Biochemist: The target is a bacterial NIPSNAP domain-containing protein: MLLIRDVFTTKPGKAGELAKKFKQTILFMEKEGFKNAKVMTDIVGKYWTVVLQYETDDFGRFEKEVRGFTSKPEVKEIMKDYMSLVEGGYREVFKLE

The starting minibinder is: SMEGKSVSELFGATFMMSFADDEEEKAQELAEIYRLILKKVDKEGSEEQREAIRSFVRGVAEDYRGEDPELAAKIEALLQ

The two are predicted to dock like this:
């Protein structure tokens, strides 16, 4: 089982808006087979952070599942213009022991 | 510049690009990002990390093969 953390740094004051967009998309992630999807914002940490966290059991088919999620018309509409909120980010992948 | 970014940041860029609409510019940038990821993990990574990332990149090429065979071929060439 792998845990994925997609960590975004937003422009000042925009973390809530990005987090809301990700919360609207979680249902579509679960339909593609991703497990335990969560959206988190910093209470103590680097300002202004949004984390989209989820789990997968197959790293080889991961990209197909991600693209199955991101290609959905509803997801594209929700995530339209999201780049205007974001300054950068990184992905972490952990093996669950 | 992507050359100064970590493997973690390079993977983040691929996810951020997955929502983008500019398919042609996206395809060119994706191949370069995966080239840099493979280069860095070959230099810095454990055997387990290298194998996991190579398996992931192979999956990416397979997924694009039906939709963008030129991109798939570019990515497959990186695994040589």
């Amino acid at each position: 089982m792998l845990l994925i953390r997609d960590v975004f740094t937003t422009k000042p004051g925009k973390a809530g808006e990005l987090a809301k967009k990700f919360k609207q998309t979680i249902l579509f992630m679960e339909k593609e087979g991703f497990k335990n999807a969560k959206v988190m914002t910093d209470i103590v940490g680097k300002y202004w952070t949004v984390v989209l966290q989820y789990e997968t059991d197959d790293f080889g088919r991961f990209e197909k599942e991600v693209r199955g999620f991101t290609s959905k018309p509803e997801v594209k509409e929700i995530m339209k213009d999201y780049m205007s909120l974001v300054e950068g980010g990184y992905r972490e992948v952990f093996k669950l022991e | 510049s992507m050359e100064g970014k970590s493997v973690s940041e390079l993977f983040g860029a691929t996810f951020m690009m997955s929502f983008a609409d500019d398919e042609e510019e996206k395809a060119q940038e994706l191949a370069e990002i995966y080239r840099l990821i493979l280069k860095k993990v070959d230099k810095e990574g454990s055997e387990e990390q290298r194998e996991a990332i190579r398996s992931f990149v192979r999956g990416v090429a397979e997924d694009y093969r039906g939709e963008d065979p030129e991109l798939a071929a570019k990515i497959e060439a990186l695994l040589q």

Structural biologist: Every structure and binding effect we discuss is computed, not measured.

Biochemist: Round one edits the binder: S to M at position 8, E to S at position 9 and F to A at position 56. S8 hydrogen-bonds to target R91, E9 grazes target G89 and Y90, and F56 rests on target F59 and F62. Is predicted binding tighter, looser or the same?

Structural biologist: About the same, so the start remains the parent sequence. M8 keeps the backbone bond and meets target Y90 and E92, while A56 loses target F62. Gains and losses may cancel.

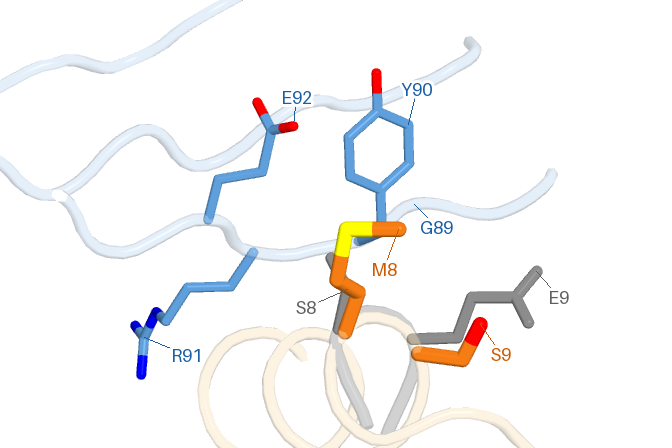
S to M at position 8 and E to S at position 9, old side chains gray and new orange, beside target Y90, R91 and E92 in blue. The close-ups each come from a single predicted structure, whose polar contacts are dashed; the discussion ignores those that don't recur across predictions.

Biochemist: Next, G to Y at position 12 and F to M at position 56. G12 skims target Y90 and R91; F56 contacts target F59 and F62. True or false: predicted binding changes very little.

Structural biologist: False; it improves, and both edits enter the parent sequence. Y12 lies against target F8 and G88 through Y90, hydrogen-bonding to G88's backbone. M56 contacts target F59 and V93. The tyrosine plausibly fills empty space, though either edit could contribute.

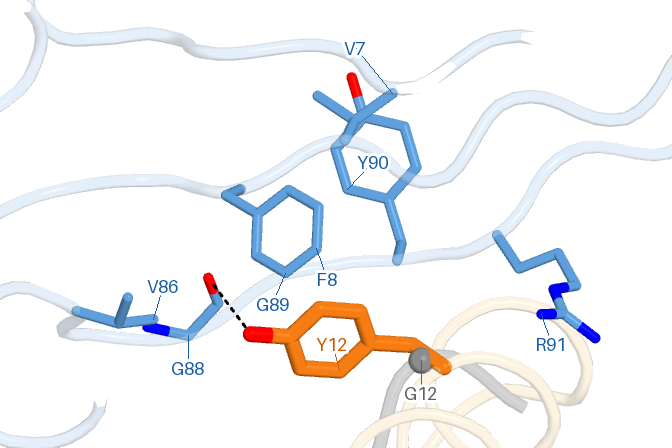
G to Y at position 12, beside target F8, G88, G89 and Y90.

Biochemist: Take E to S at position 9 and F to W at position 19. E9 grazes target G89 and Y90; F19 sits against target T70, M79 and Y82. Would this bind less well in the model?

Structural biologist: Yes, less well. W19 adds target F69 and V75, but binder F11 loses target F59 and binder F15 loses target V66. The larger ring may unsettle the first helix.

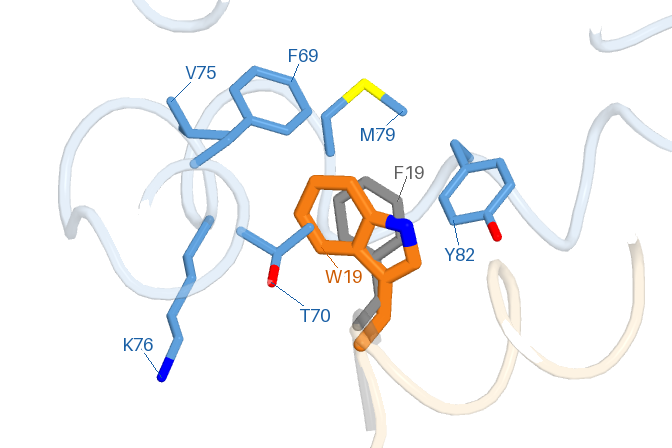
F to W at position 19, among target F69, T70, V75, M79 and Y82.

Biochemist: Binder F15 contacts target F8 and V66, and binder M16 contacts target Y82 and M83. Does F to G at position 15 with M to P at position 16 weaken predicted binding?

Structural biologist: Yes, it does. G15 only brushes target Y82, and P16 keeps just M83. Losing the ring probably costs packing, and both glycine and proline tend to destabilize helices.

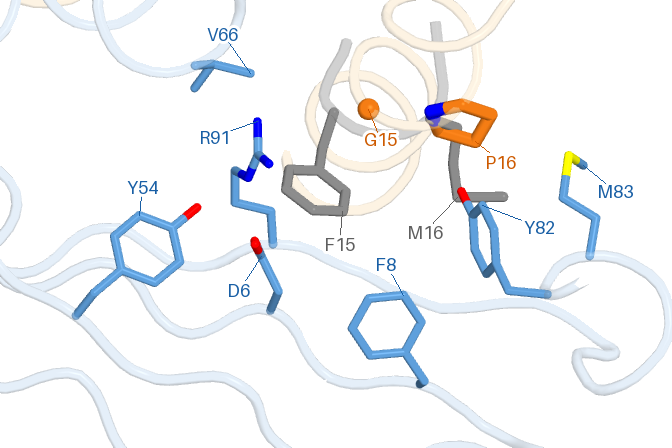
F to G at position 15 and M to P at position 16, near target F8, Y82 and M83.

Biochemist: Now K to R at position 26 and D to H at position 63. K26 has no stable partner; D63 contacts target G60 and R61, close to target D58. Your verdict?

Structural biologist: Tighter, by prediction, and both join the parent sequence. H63 hydrogen-bonds to target D58 and K64 and nestles against G60 and R61. R26 leans on target R67 despite their shared charge. Replacing repulsion between two aspartates with a hydrogen bond may help, though neither edit is isolated.

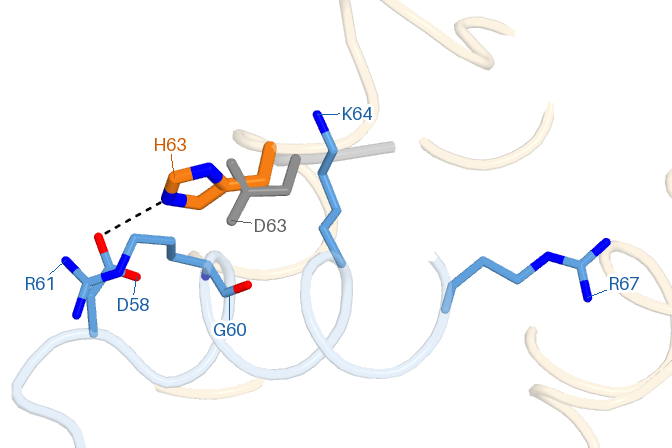
D to H at position 63, beside target D58, G60, R61 and K64.

Biochemist: Consider F to Q at position 11, F to A at position 15 and F to V at position 19. These rings respectively cover target F59 and R91; F8, L52 and V66; and T70, M79 and Y82. True or false: predicted binding hardly changes.

Structural biologist: False; it deteriorates sharply. The binder shifts, and these positions lose target F59, F8, L52, V66 and M79. Together the rings probably form the interface's hydrophobic core.

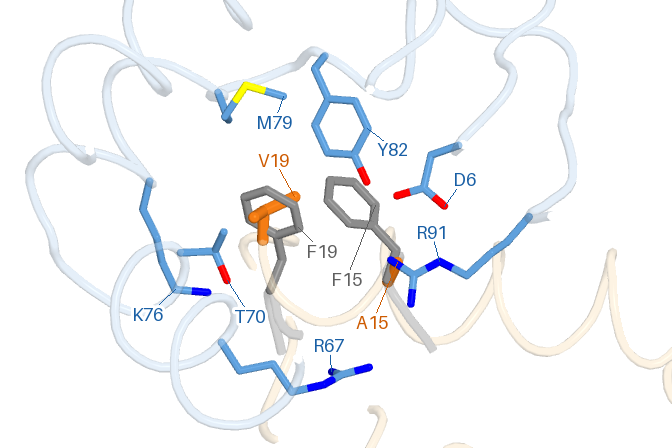
F to V at position 19 and F to A at position 15, near target T70, Y82 and R91.

Biochemist: What about F to W at position 19, E to K at position 23 and L to K at position 30? F19 touches target T70, M79 and Y82, E23 salt-bridges target R67, and L30 grazes target E63. Would this bind less well?

Structural biologist: Yes, far less well, the model says. W19 again adds contacts, but the salt bridge disappears and K30 sits near target R67. Charge repulsion likely contributes.

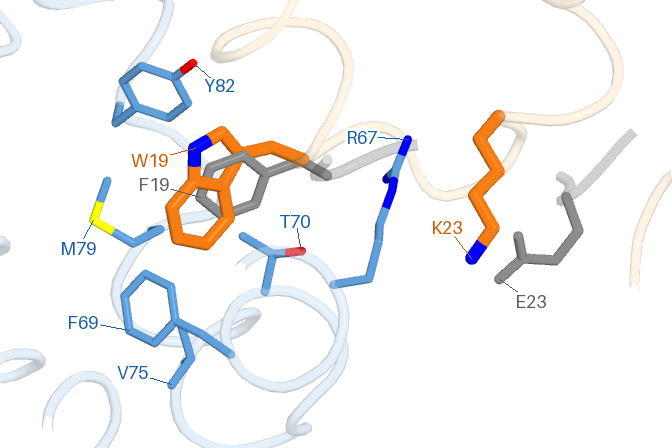
F to W at position 19 and E to K at position 23, near target R67, T70 and Y82.

Biochemist: Next come M to F at position 16, F to N at position 19 and Y to D at position 64. M16 touches target M83, F19 its usual patch, and Y64 target K64. Do they weaken predicted binding?

Structural biologist: Yes, greatly. F16 reaches target D6 and F8, and D64 salt-bridges target R67, but N19 merely skims target M83. The gains apparently cannot replace a buried ring.

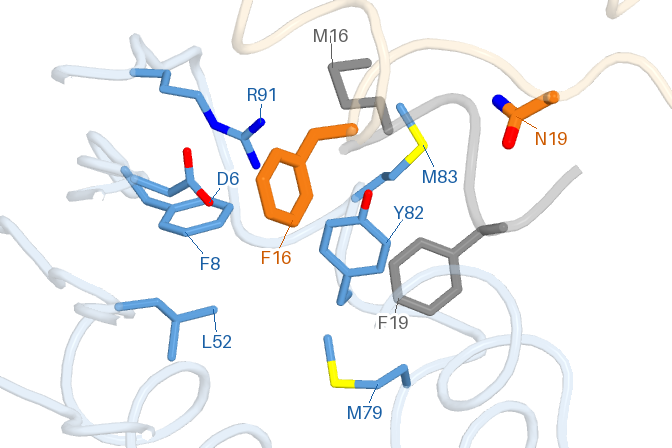
M to F at position 16 and F to N at position 19, near target F8, Y82 and M83.

Biochemist: Give a verdict on Y to R at position 12 with E to A at position 23. Y12 covers target F8 and G88 through Y90; E23 pairs with target R67.

Structural biologist: Predicted binding is much looser. R12 trades target G88 for R91, and A23 has no lasting contact. Both the missing salt bridge and placing arginine beside arginine could hurt.

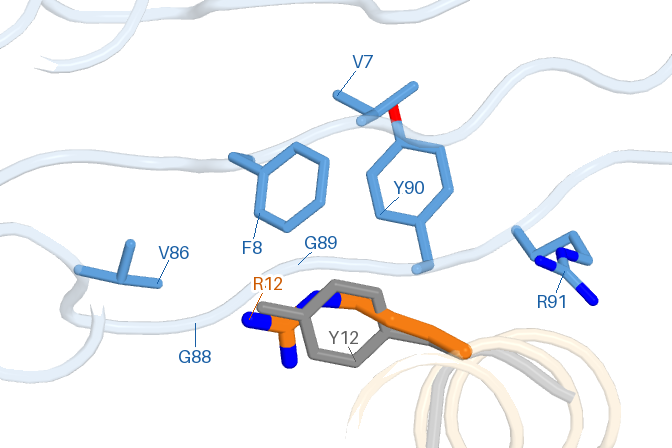
Y to R at position 12, beside target F8, Y90 and R91.

Biochemist: Then S to Q at position 18 and F to L at position 19. S18 makes backbone hydrogen bonds with target R67 and T70; F19 contacts target T70, M79 and Y82. True or false: predicted binding barely moves.

Structural biologist: False; it falls steeply. Q18 turns to target E63 and V66, L19 misses M79, and binder D21 loses its salt bridge to target K76. This end of the helix seems to need a precise fit.

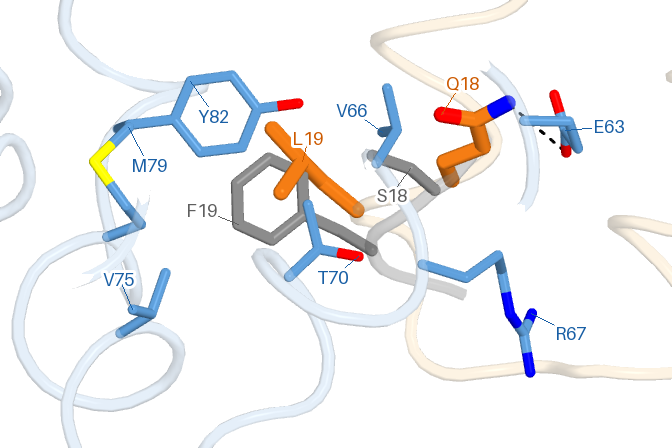
F to L at position 19 and S to Q at position 18, near target E63, T70 and M79.

Biochemist: Binder S8 hydrogen-bonds to target R91, and binder M56 touches target F59 and V93. Would S to Y at position 8 with M to F at position 56 bind less well?

Structural biologist: Yes, it is predicted to. Y8 keeps the backbone bond and meets target Y90, while F56 adds target L2. Serine's side-chain bond goes, but it also goes in round one, so the contacts offer no clear explanation.

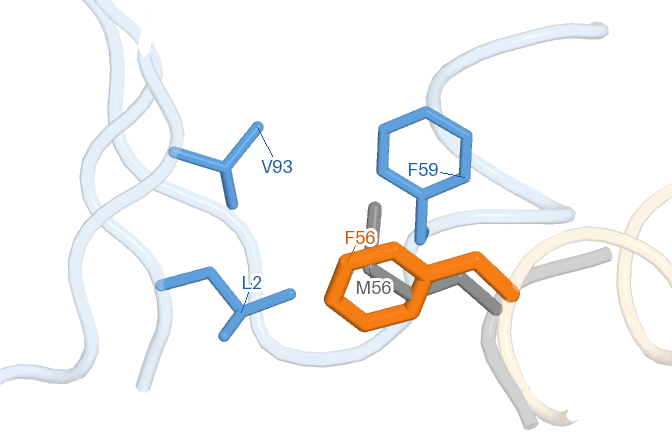
M to F at position 56, beside target L2, F59 and V93.

Biochemist: Binder E23 and R26 both contact target R67. Does E to H at position 23 with R to N at position 26 weaken predicted binding?

Structural biologist: Yes, severely. Neither replacement holds a target contact, and binder S18 loses its bond to R67 too. The original pair may hold that arginine in place.

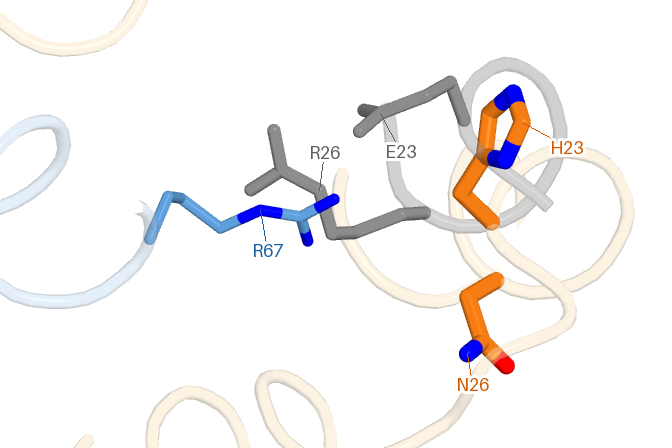
R to N at position 26 and E to H at position 23, with target R67.

Biochemist: Now S to Q at position 8, E to T at position 9 and T to D at position 14. S8 and T14 hydrogen-bond to target R91; E9 grazes target G89 and Y90. Tighter, looser or the same?

Structural biologist: Far looser in the model, with the binder repositioned. Q8 keeps the backbone bond and T9 stays peripheral. D14 leaves R91 for target R67, approaching negatively charged target E63. That new charge may pull the helix out of place.

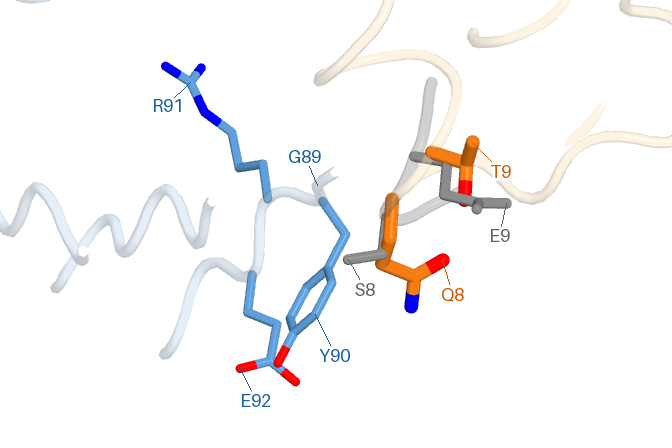
S to Q at position 8 and E to T at position 9, beside target G89 through E92.

Biochemist: Take M to D at position 16, A to I at position 31 and G to S at position 59. M16 touches target M83, A31 has no stable partner, and G59 skims target G60. True or false: predicted binding changes little.

Structural biologist: False; it improves, and all three enter the parent sequence. D16 keeps M83 and hydrogen-bonds to target Y82, S59 bonds to target G60's backbone, and I31 stays off the interface. Binder F15 trades target V66 for F22 and Y82. The new bonds and reseated ring may share the credit.

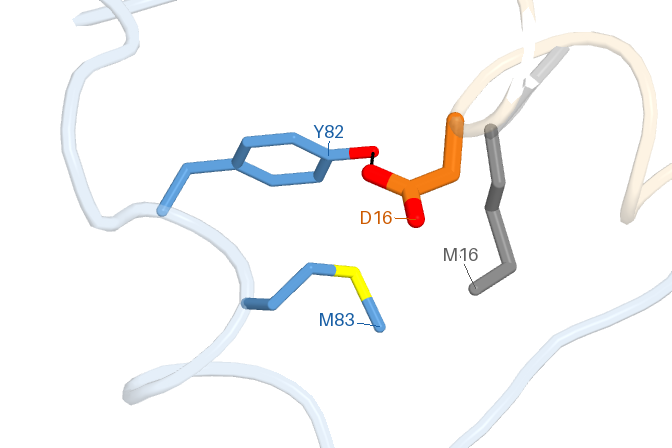
M to D at position 16, beside target Y82 and M83.

Biochemist: Next, Y to G at position 12 and H to Y at position 63. Y12 spans target F8 and G88 through R91; H63 engages target D58, G60, R61 and K64. Would this bind less well?

Structural biologist: Yes, predicted binding is far weaker. G12 scarcely reaches the target, and Y63 moves to target E63 and R67. Two separate anchors appear to be lost together.

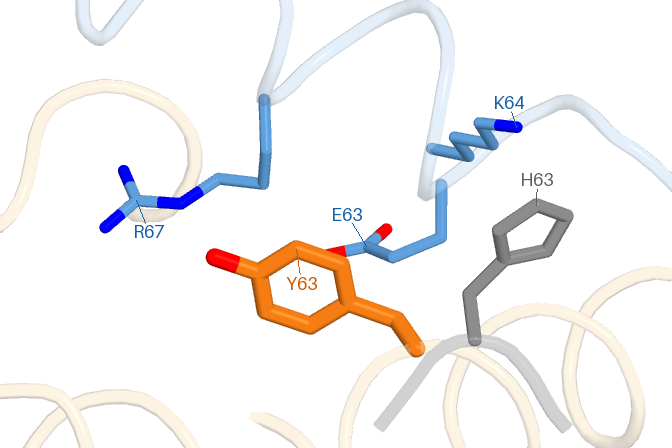
H to Y at position 63, with the old binder overlaid on the new pose, near target E63, K64 and R67.

Biochemist: Consider S to Q at position 8, F to V at position 11 and F to I at position 15. S8 bonds to target R91, F11 touches target F59 and R91, and F15 meets target F8, F22, L52 and Y82. Do these weaken predicted binding?

Structural biologist: Yes, greatly. Q8 keeps the backbone bond, V11 retains only R91, and I15 meets target D6 and R91. These branched side chains are hydrophobic but probably too short to replace the rings.

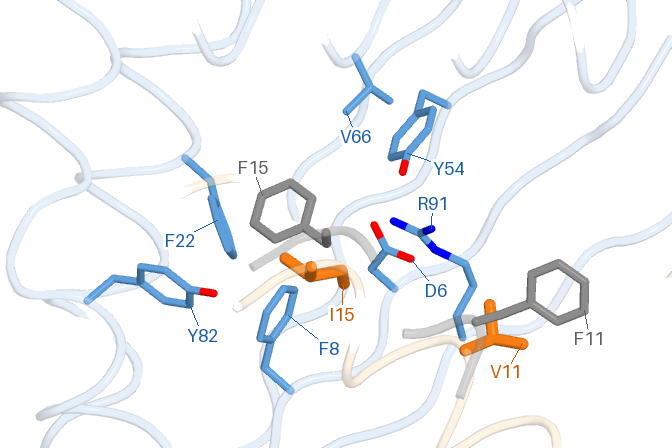
F to I at position 15 and F to V at position 11, near target D6, F8 and R91.

Biochemist: Your verdict on S to F at position 18 with H to D at position 63? S18 hydrogen-bonds to target R67 and T70, and H63 to target D58 and K64.

Structural biologist: Much looser, by prediction. F18 spreads over target E63, V66, R67 and T70 but lacks serine's hydroxyl, and D63 again faces target D58. Repulsion and lost hydrogen bonds likely outweigh the extra packing.

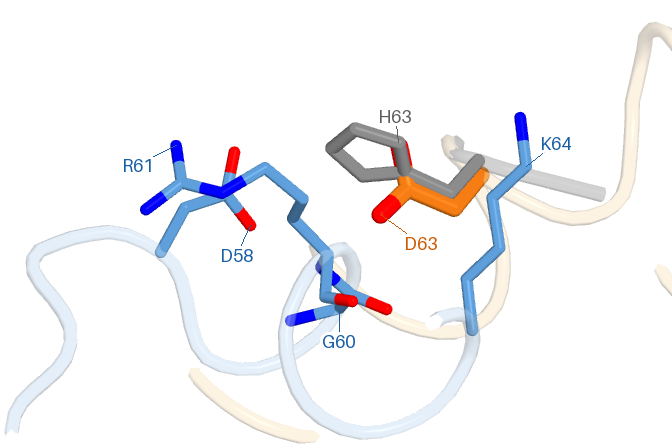
H to D at position 63, beside target D58, G60 and R61.

Biochemist: Now F to Y at position 11 and T to I at position 14. F11 rests on target F59 and R91; T14 hydrogen-bonds to that arginine. True or false: predicted binding changes very little.

Structural biologist: False; it deteriorates. Y11 keeps both partners, while I14 only brushes target E63. The lost hydrogen bond may matter, though tyrosine's added hydroxyl could also be costly.

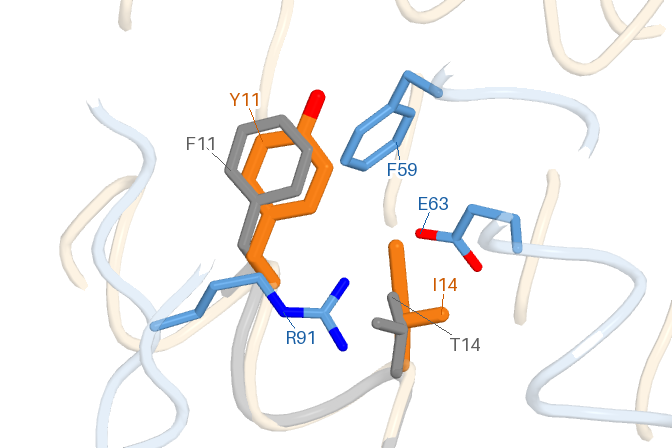
F to Y at position 11 and T to I at position 14, near target F59, E63 and R91.

Biochemist: Which design comes out best?

Structural biologist: The one carrying the edits from rounds two, five and fourteen, predicted to bind far better than the start, with a confidently modelled interface: SMEGKSVSELFYATFDMSFADDEEERAQELIEIYRLILKKVDKEGSEEQREAIRSMVRSVAEHYRGEDPELAAKIEALLQ

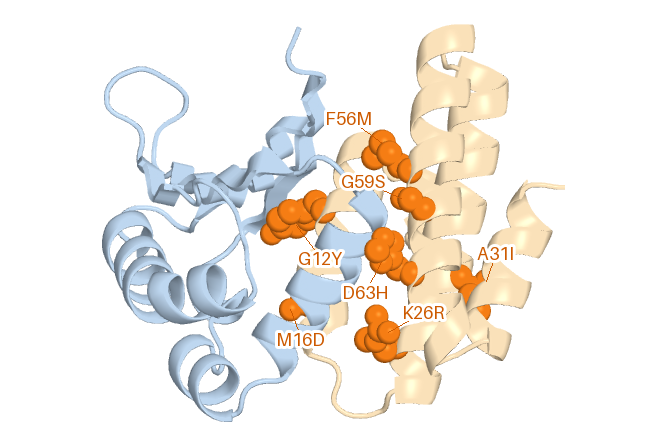
The final complex, with the target pale blue, the binder pale orange and side chains differing from the start as orange spheres.

Biochemist: What does this target want from a binder?

Structural biologist: The predictions favor an aromatic face on the first helix: F11 against target F59 and R91, Y12 along target G88 through R91, F15 among target F8, F22 and L52, and F19 against target T70, M79 and Y82. Around it they favor small hydrogen-bonding residues: binder S8 and T14 for target R91, D16 for target Y82, and S18 for target T70.

On the other helices, they favor binder E23 and R26 around target R67, M56 against target F59 and V93, S59 beside target G60, and H63 beside target D58.

They disfavor shrinking the first helix's rings, tryptophan at 19, glycine and proline at 15 and 16, lysines at 23 and 30, and aspartate at 14 or 63. Because the edits come in groups, each single-position preference remains an inference.